Interviewer: Which surface of the target, a PadR-family transcription regulator, does this minibinder cover?

Designer: A helical patch bearing tyrosines, together with neighbouring strands rich in arginine. All structures and binding effects here are computed, presumably reasonable guesses rather than measurements.

Interviewer: The target sequence is: MSIQVSSELLDGMVLALLKREDMYGYIITNRIAESVSISVSTMYPVLRRLTTAGLLETYDKPFQGRNRRYYRITVAGRMKLVEILKDWEQYKISLDEILYPKNEKHHTREGVK

The starting binder is: NIKKAKRLFKTLEELEKELRKIIKNSGEISKGELKEELILLFDDFMREFAEAQELYEEEPGNEKVQRLYRRFERYYRRLRSAIKALQ

Predicted complex (target, then binder):
């Protein structure tokens, strides 16, 4: 994908994934990289920033005699996600008005631009 | 942040040693177990790399910080290659 993903949208993608289930960093990164073109090295600073901001928290889970660190969304993180989703909806509407010029509903409709 | 840079260098040295140990013992475990060991190491490394990146963004002209960041980048590429090779 050649379209860049903003910092706010990356935050939203991480928060949305973690709203569904707790994950460790490798899985979060792989899931997001399946959807958008980003480097793995970009995602861990996002996880660090969200954790420092209190939108995520971490806990360790035993795995193969060692500890695997999981991320979990906080109440503050869920509230932030709601804000991001509202911003995204408005952004989509505004952008679509420019990318897809208005069509007259009663005279003609251009299906291809 | 001289103390943060020194800690990150020490941590990177420890991670490099751990990687060598995993590779040395790789013939004693399954391919799947090796991949999971590398992923555990990768997650630990990437958390430290994110801190090193933050320090670099704060002090981009600092030569010690630049050297630290380049070492992390080299190690990152090594780990990525090792995990990728295990398909």
């Amino acid at each position: 994908m050649s379209i860049q993903v903003s910092s706010e949208l990356l935050d939203g993608m991480v928060l949305a994934l973690l709203k569904r289930e707790d994950m460790y960093g490798y899985i979060i990164t792989n899931r997001i990289a399946e959807s958008v073109s980003i480097s793995v090295s970009t995602m861990y600073p996002v996880l660090r920033r969200l954790t420092t901001a209190g939108l995520l928290e971490t806990y360790d889970k035993p795995f193969q005699g060692r500890n695997r660190r999981y991320y979990r969304i906080t109440v503050a993180g869920r509230m932030k996600l709601v804000e991001i989703l509202k911003d995204w909806e408005q952004y989509k509407i505004s952008l679509d008005e420019i990318l897809y010029p208005k069509n007259e509903k009663h005279h003609t409709r251009e299906g291809v631009k | 942040n001289i103390k943060k840079a020194k800690r990150l260098f020490k941590t990177l040295e420890e991670l490099e040693k751990e990687l060598r140990k995993i590779i040395k013992n790789s013939g004693e475990i399954s391919k799947g177990e090796l991949k999971e060991e590398l992923i555990l190491l990768f997650d630990d490394f990437m958390r430290e790399f994110a801190e090193a990146q933050e320090l670099y963004e704060e002090e981009p002209g600092n030569e010690k910080v630049q050297r630290l960041y380049r070492r992390f980048e080299r190690y990152y590429r090594r780990l990525r290659s090792a995990i990728k090779a295990l398909q």

Each candidate mutates the template, the best binder so far. What does p.Glu73Asp do?

Designer: Binder Glu73, in helix 3, has no lasting target contact. Computed binding is about level, so the template stays. Aspartate makes no steady contact either.

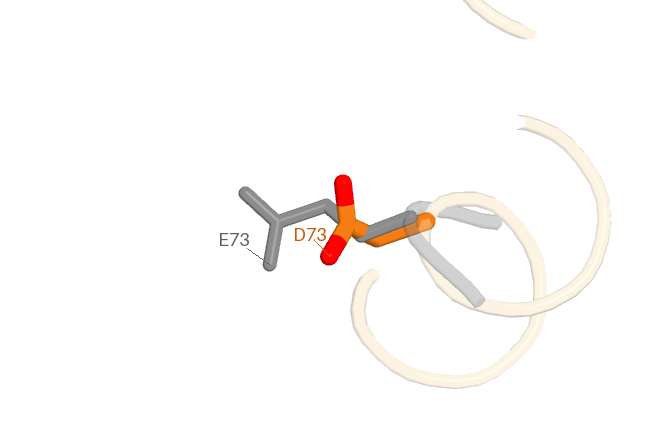
Binder p.Glu73Asp, old side chain gray and new orange, with no target residue (blue in close-ups) near enough to draw. Dashes in these pictures mark polar contacts in a single prediction; the text follows the consensus of the predictions, so the two can differ.

Interviewer: And p.Lys35Ile?

Designer: Binder Lys35, in helix 2, also lacks a steady partner. Computed binding goes up, making this the template. Ile35 has no partner either, so the effect may be indirect: binder Asp43 and Gln87 gain contacts with target Tyr26, and binder Tyr76 with target Ser41.

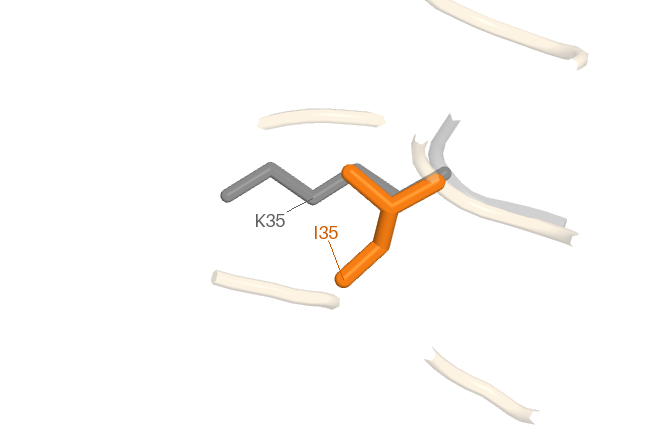
Binder p.Lys35Ile, with no target residue near enough to draw.

Interviewer: What about p.Ile39Met?

Designer: Binder Ile39, in helix 2, rests against target Tyr26. The mutation is predicted to be very harmful. No reliable pose emerges; perhaps the ring needs a stiffer, branched neighbour.

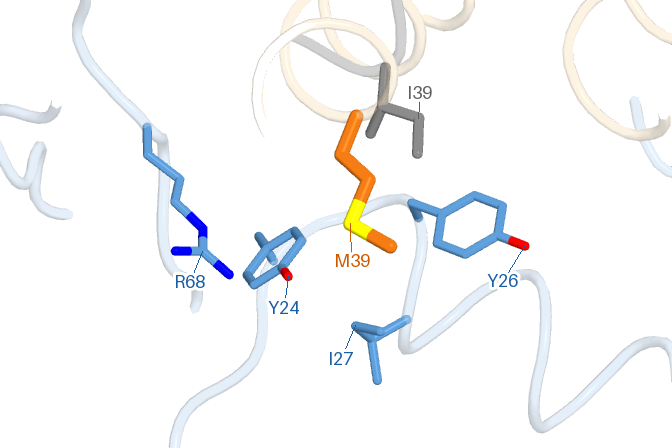
Binder p.Ile39Met with target Tyr24, Tyr26, Ile27 and Arg68.

Interviewer: And p.Glu36Asp with p.Asn62Asp?

Designer: Binder Glu36, in helix 2, touches target Phe63 and salt-bridges target Arg68; the binder's loop residue Asn62 has no steady contact. Computed binding falls sharply. Asp36 loses the bridge, a plausible cause, though this candidate cannot separate the mutations.

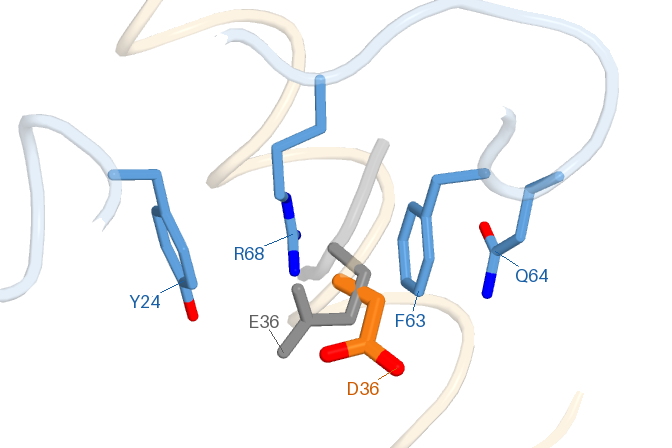
Binder p.Glu36Asp with target Tyr24, Phe63, Gln64 and Arg68.

Interviewer: How does p.Met46Gln fare?

Designer: Binder Met46, in helix 2, lies against target Ser41 and Tyr44. The candidate is far inferior by the score. Gln46 keeps Tyr44 and hydrogen-bonds to target Thr29, but binder Phe42 and Asp43 lose contacts. A polar amide probably unsettles this closely packed patch.

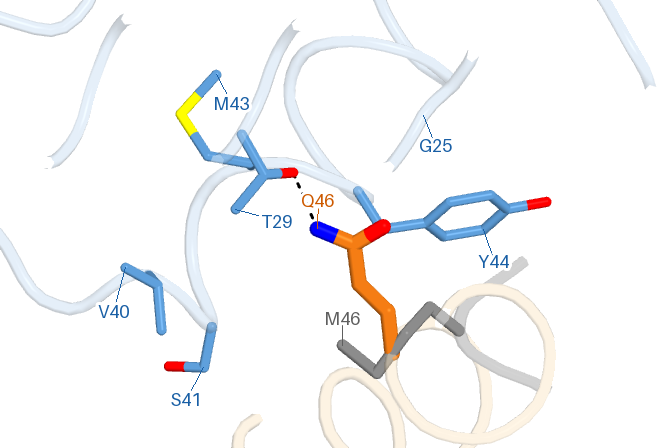
Binder p.Met46Gln with target Thr29, Val40, Ser41 and Tyr44.

Interviewer: What about p.Tyr76Trp?

Designer: Binder Tyr76, in helix 3, touches target Ser41. Computed binding drops steeply. The pose becomes uncertain, so crowding by the larger ring is only a guess.

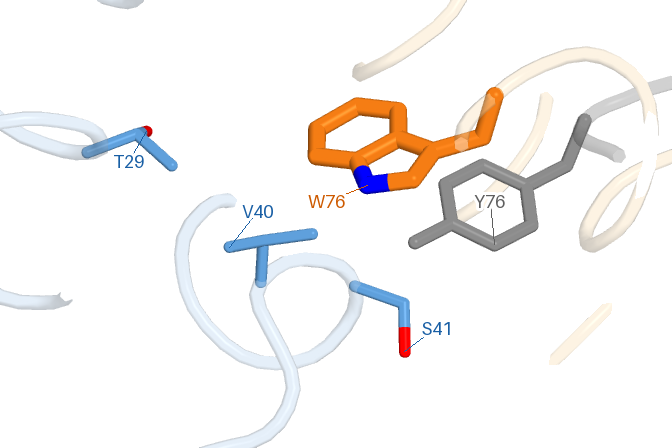
Binder p.Tyr76Trp with target Thr29, Val40 and Ser41.

Interviewer: And p.Ile22Trp?

Designer: Binder Ile22, in helix 1, grazes target Arg66. The change is predicted to be harmful. Tryptophan also just brushes it, while binder Asp43 loses packing against target Gly25 and Tyr26, suggesting that the bulk shifts helix 2.

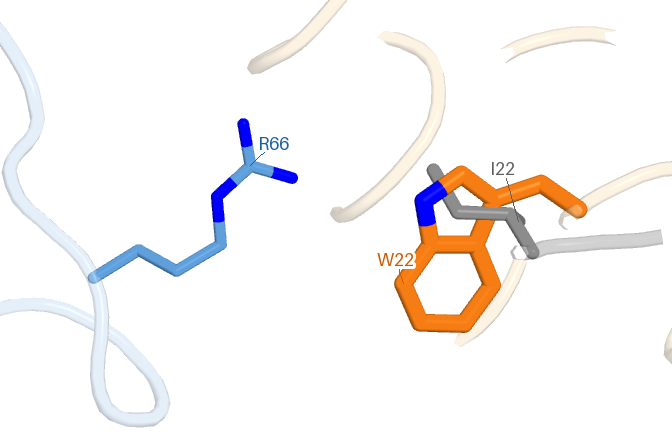
Binder p.Ile22Trp with target Arg66.

Interviewer: What does p.Glu18Phe do?

Designer: Binder Glu18, in helix 1, salt-bridges target Arg66. The swap is predicted to be harmless, but is not kept. Phenylalanine lies against the arginine, perhaps compensating for the lost charge pair.

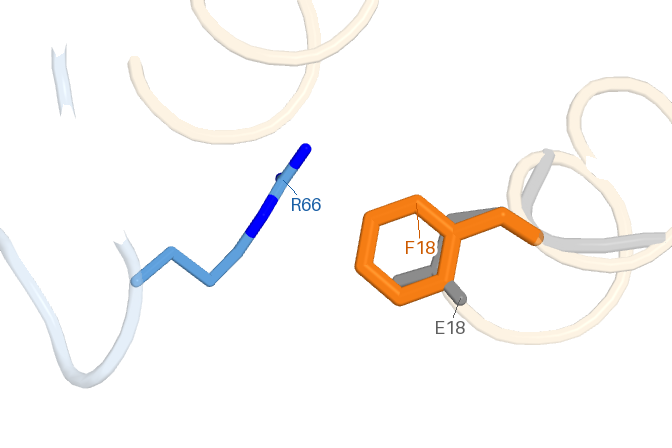
Binder p.Glu18Phe with target Arg66.

Interviewer: And p.Glu36Asp alone?

Designer: Binder Glu36 holds target Phe63 and Arg68. Computed binding goes far down. Asp36 keeps Phe63 and hydrogen-bonds to target Gln64, but loses the salt bridge. The charge is the same, so being one carbon shorter probably matters.

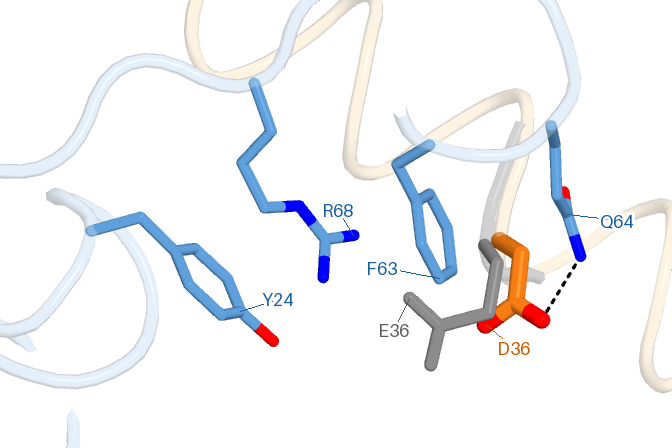
Binder p.Glu36Asp with target Tyr24, Phe63, Gln64 and Arg68.

Interviewer: What about p.Glu51Asp?

Designer: Binder Glu51, in helix 2, leans on target Arg48. By the score, this candidate is inferior. Asp51 forms a salt bridge there, but binder Asp43 loses packing against target Gly25 and Tyr26, which may outweigh it.

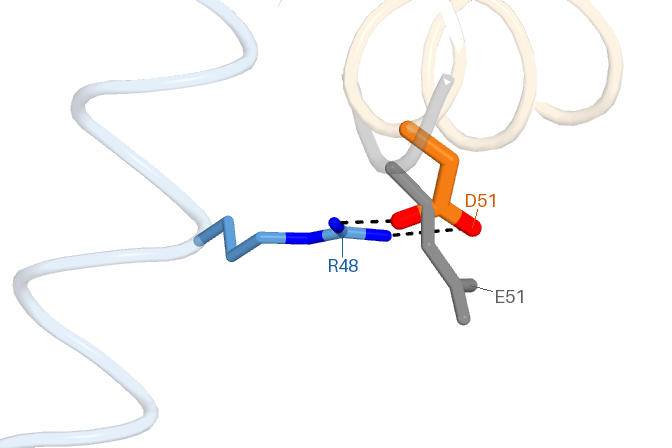
Binder p.Glu51Asp with target Arg48.

Interviewer: And p.Met46Tyr with p.Phe49Asp?

Designer: Binder Met46 meets target Ser41 and Tyr44, while binder Phe49, a turn along, skims Ser41. The pair is predicted to be very harmful. There is no dependable pose; added bulk or a buried charge could be responsible.

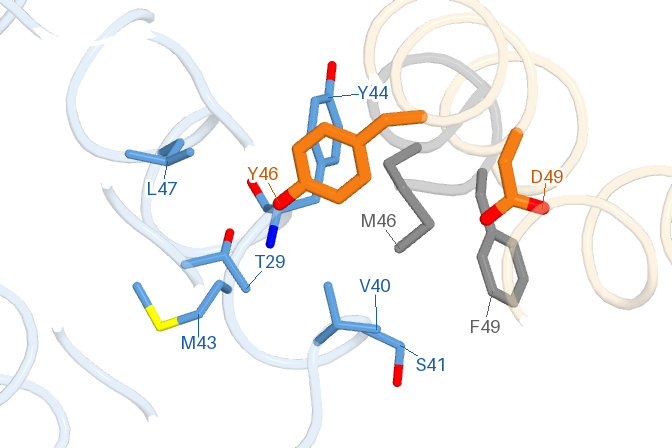
Binder p.Met46Tyr and p.Phe49Asp with target Thr29, Val40, Ser41 and Tyr44.

Interviewer: How about p.Glu37Val with p.Glu51Leu?

Designer: In helix 2, binder Glu37 hydrogen-bonds to target Gln64 and salt-bridges target Arg66; binder Glu51 touches target Arg48. Computed binding goes down. Leu51 keeps its contact, while Val37 merely grazes Gln64. The lost polar bonds may explain it, though neither mutation is isolated.

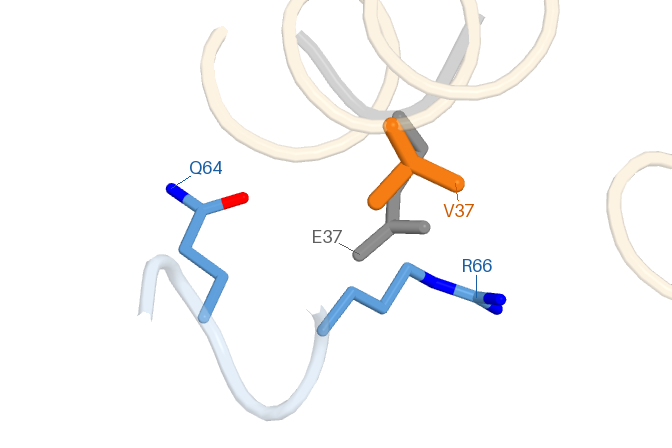
Binder p.Glu37Val with target Gln64 and Arg66.

Interviewer: And p.Leu41Phe?

Designer: Binder Leu41, in helix 2, hardly reaches target Arg66. This candidate is superior by the score and becomes the template. Phe41 remains marginal, but binder Phe42 now meets target Tyr44, and binder Arg80 hydrogen-bonds to target Asn30. The ring may adjust how the helices sit.

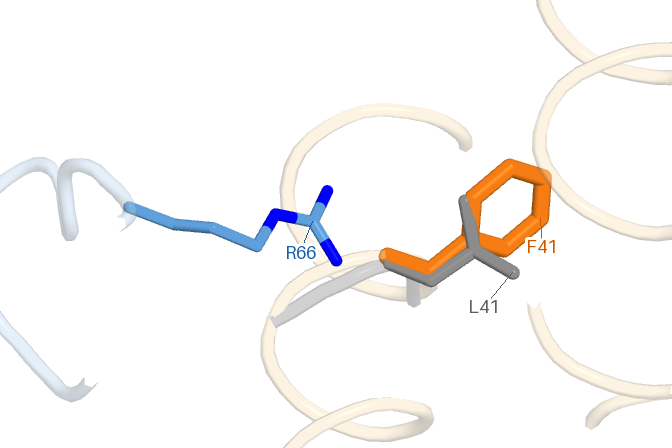
Binder p.Leu41Phe with target Arg66.

Interviewer: What about p.Leu40Ile with p.Glu73Asp?

Designer: Binder Leu40, in helix 2, nestles among target Phe63, Arg66 and Arg68; binder Glu73 has no steady partner. Together they are predicted to be helpful, and both enter the template. Ile40 keeps those neighbours, while binder Glu33 and Asp43 gain hydrogen bonds to target Gln64 and Gly25 respectively. Since p.Glu73Asp alone is neutral on an earlier template, isoleucine's shape is the likelier cause.

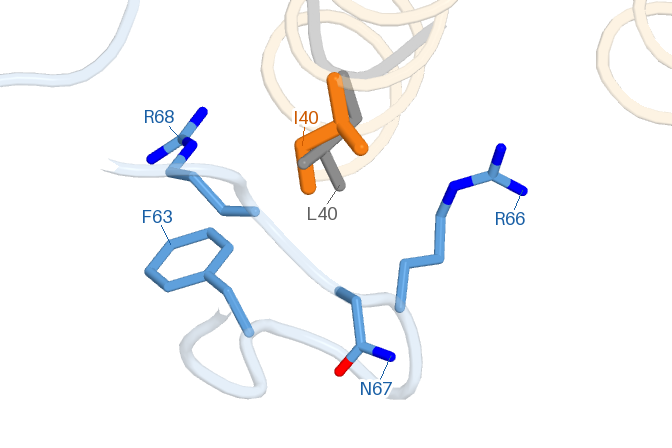
Binder p.Leu40Ile with target Phe63, Arg66, Asn67 and Arg68.

Interviewer: And p.Glu36Asp with p.Tyr69Lys?

Designer: Binder Glu36 still holds target Phe63 and Arg68; binder Tyr69, in helix 3, has no lasting contact. Computed binding declines. Asp36 again loses its bridge, a likely contributor, and binder Glu51 and Gln53 lose bonds to target Arg48 and Ser41 respectively.

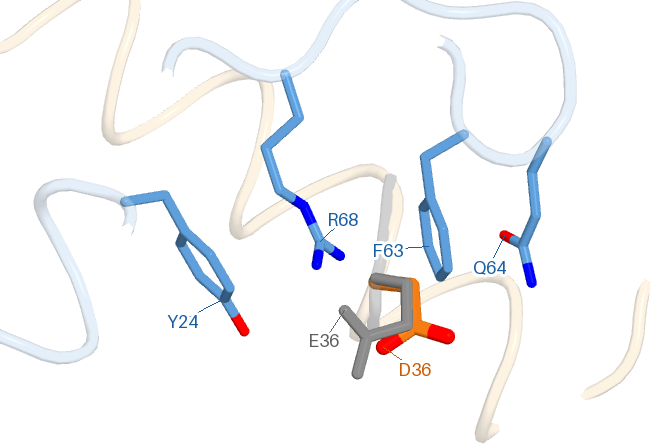
Binder p.Glu36Asp with target Tyr24, Phe63, Gln64 and Arg68.

Interviewer: What of p.Ile22Val with p.Tyr69Lys?

Designer: Binder Ile22 brushes target Arg66, and binder Tyr69 has no steady partner. The result is inferior by the score. Neither replacement adds a contact, and the same bonds from binder Glu51 and Gln53 vanish. That casts suspicion on the shared p.Tyr69Lys without isolating it.

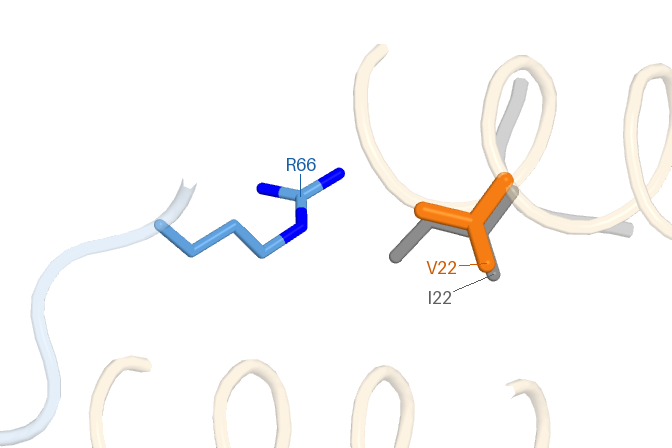
Binder p.Ile22Val with target Arg66.

Interviewer: And p.Ala50Asp?

Designer: Binder Ala50, in helix 2, fits against target Tyr44, Pro45 and Arg48. The mutation is predicted to be harmful. Asp50 salt-bridges Arg48 but leaves Tyr44, and binder Glu51 loses the arginine. The new acid seems to take its neighbour's partner.

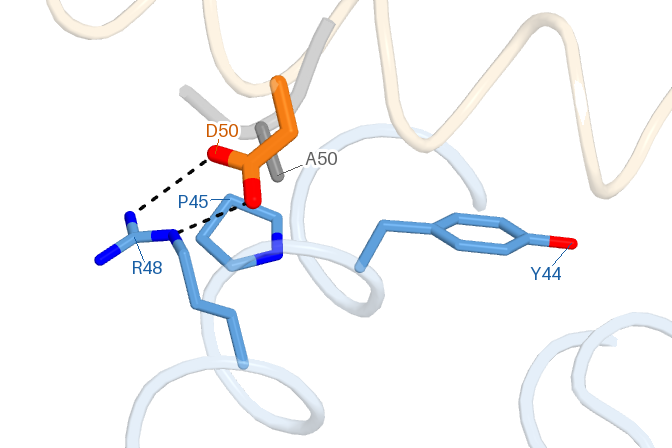
Binder p.Ala50Asp with target Tyr44, Pro45 and Arg48.

Interviewer: How does p.Glu54Trp fare?

Designer: Binder Glu54, in helix 2, salt-bridges target Arg48. Computed binding hardly moves, and the template stays. Tryptophan rests on the arginine, apparently a fair exchange.

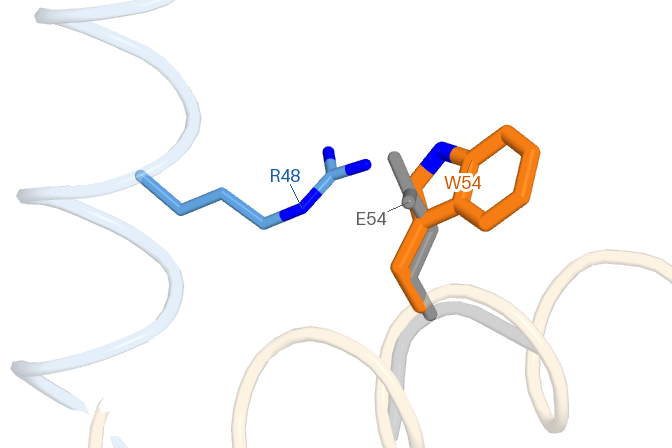
Binder p.Glu54Trp with target Arg48.

Interviewer: And p.Arg80Phe?

Designer: Binder Arg80, in helix 3, hydrogen-bonds to target Asn30 and touches target Val40. The candidate is about equal by the score and is not kept. Phe80 meets target Tyr26 and Val40, while binder Lys84 takes over the Asn30 bond, possibly compensating.

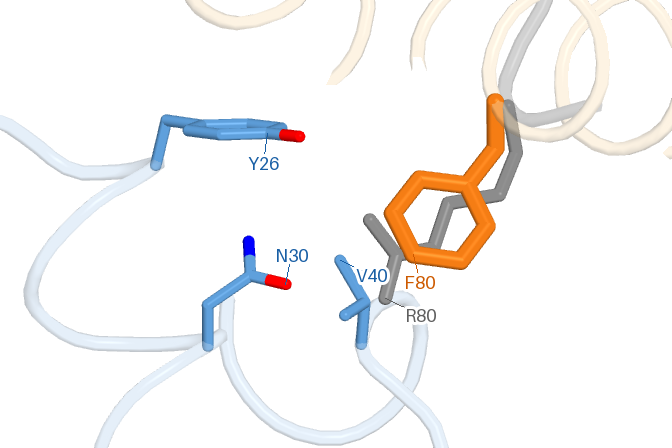
Binder p.Arg80Phe with target Tyr26, Asn30 and Val40.

Interviewer: Which design is best overall?

Designer: The one carrying p.Lys35Ile, p.Leu40Ile, p.Leu41Phe and p.Glu73Asp. Its computed binding is far above the starting binder's, and its interface is confidently predicted.

Its sequence is: NIKKAKRLFKTLEELEKELRKIIKNSGEISKGELIEELIIFFDDFMREFAEAQELYEEEPGNEKVQRLYRRFDRYYRRLRSAIKALQ

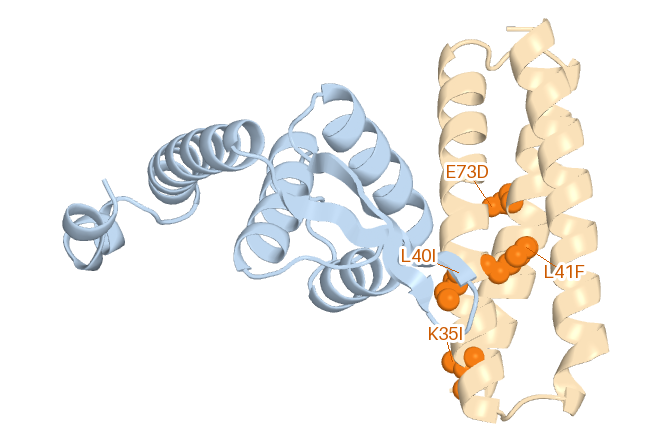
The final complex, target pale blue and binder pale orange, with side chains that differ from the start as orange spheres.

Interviewer: What does this target want from a binder?

Designer: The predictions favor an interface carried by helix 2. Facing the strands, they favor a full-length glutamate at binder position 36 to reach target Arg68, isoleucine at 40 against target Phe63, and probably glutamate at 37. Around target Tyr26 and Tyr44, they favor the binder's branched Ile39, nonpolar Met46 and small Ala50, with helix 3 supplying Tyr76 nearby. Binder Phe42 and Asp43 look central, although no mutation tests them. Away from close contact, hydrophobic Ile35 and Phe41 in the binder seem to help indirectly.

Aromatic rings are tolerated at binder positions 18, 54 and 80, without predicted gain. The predictions disfavor shortening the acids at 36 and 51, glutamine at 46, aspartate at 50 and tryptophan at 22 or 76. In these models, a new polar bond is a poor trade when neighbouring residues lose their contacts.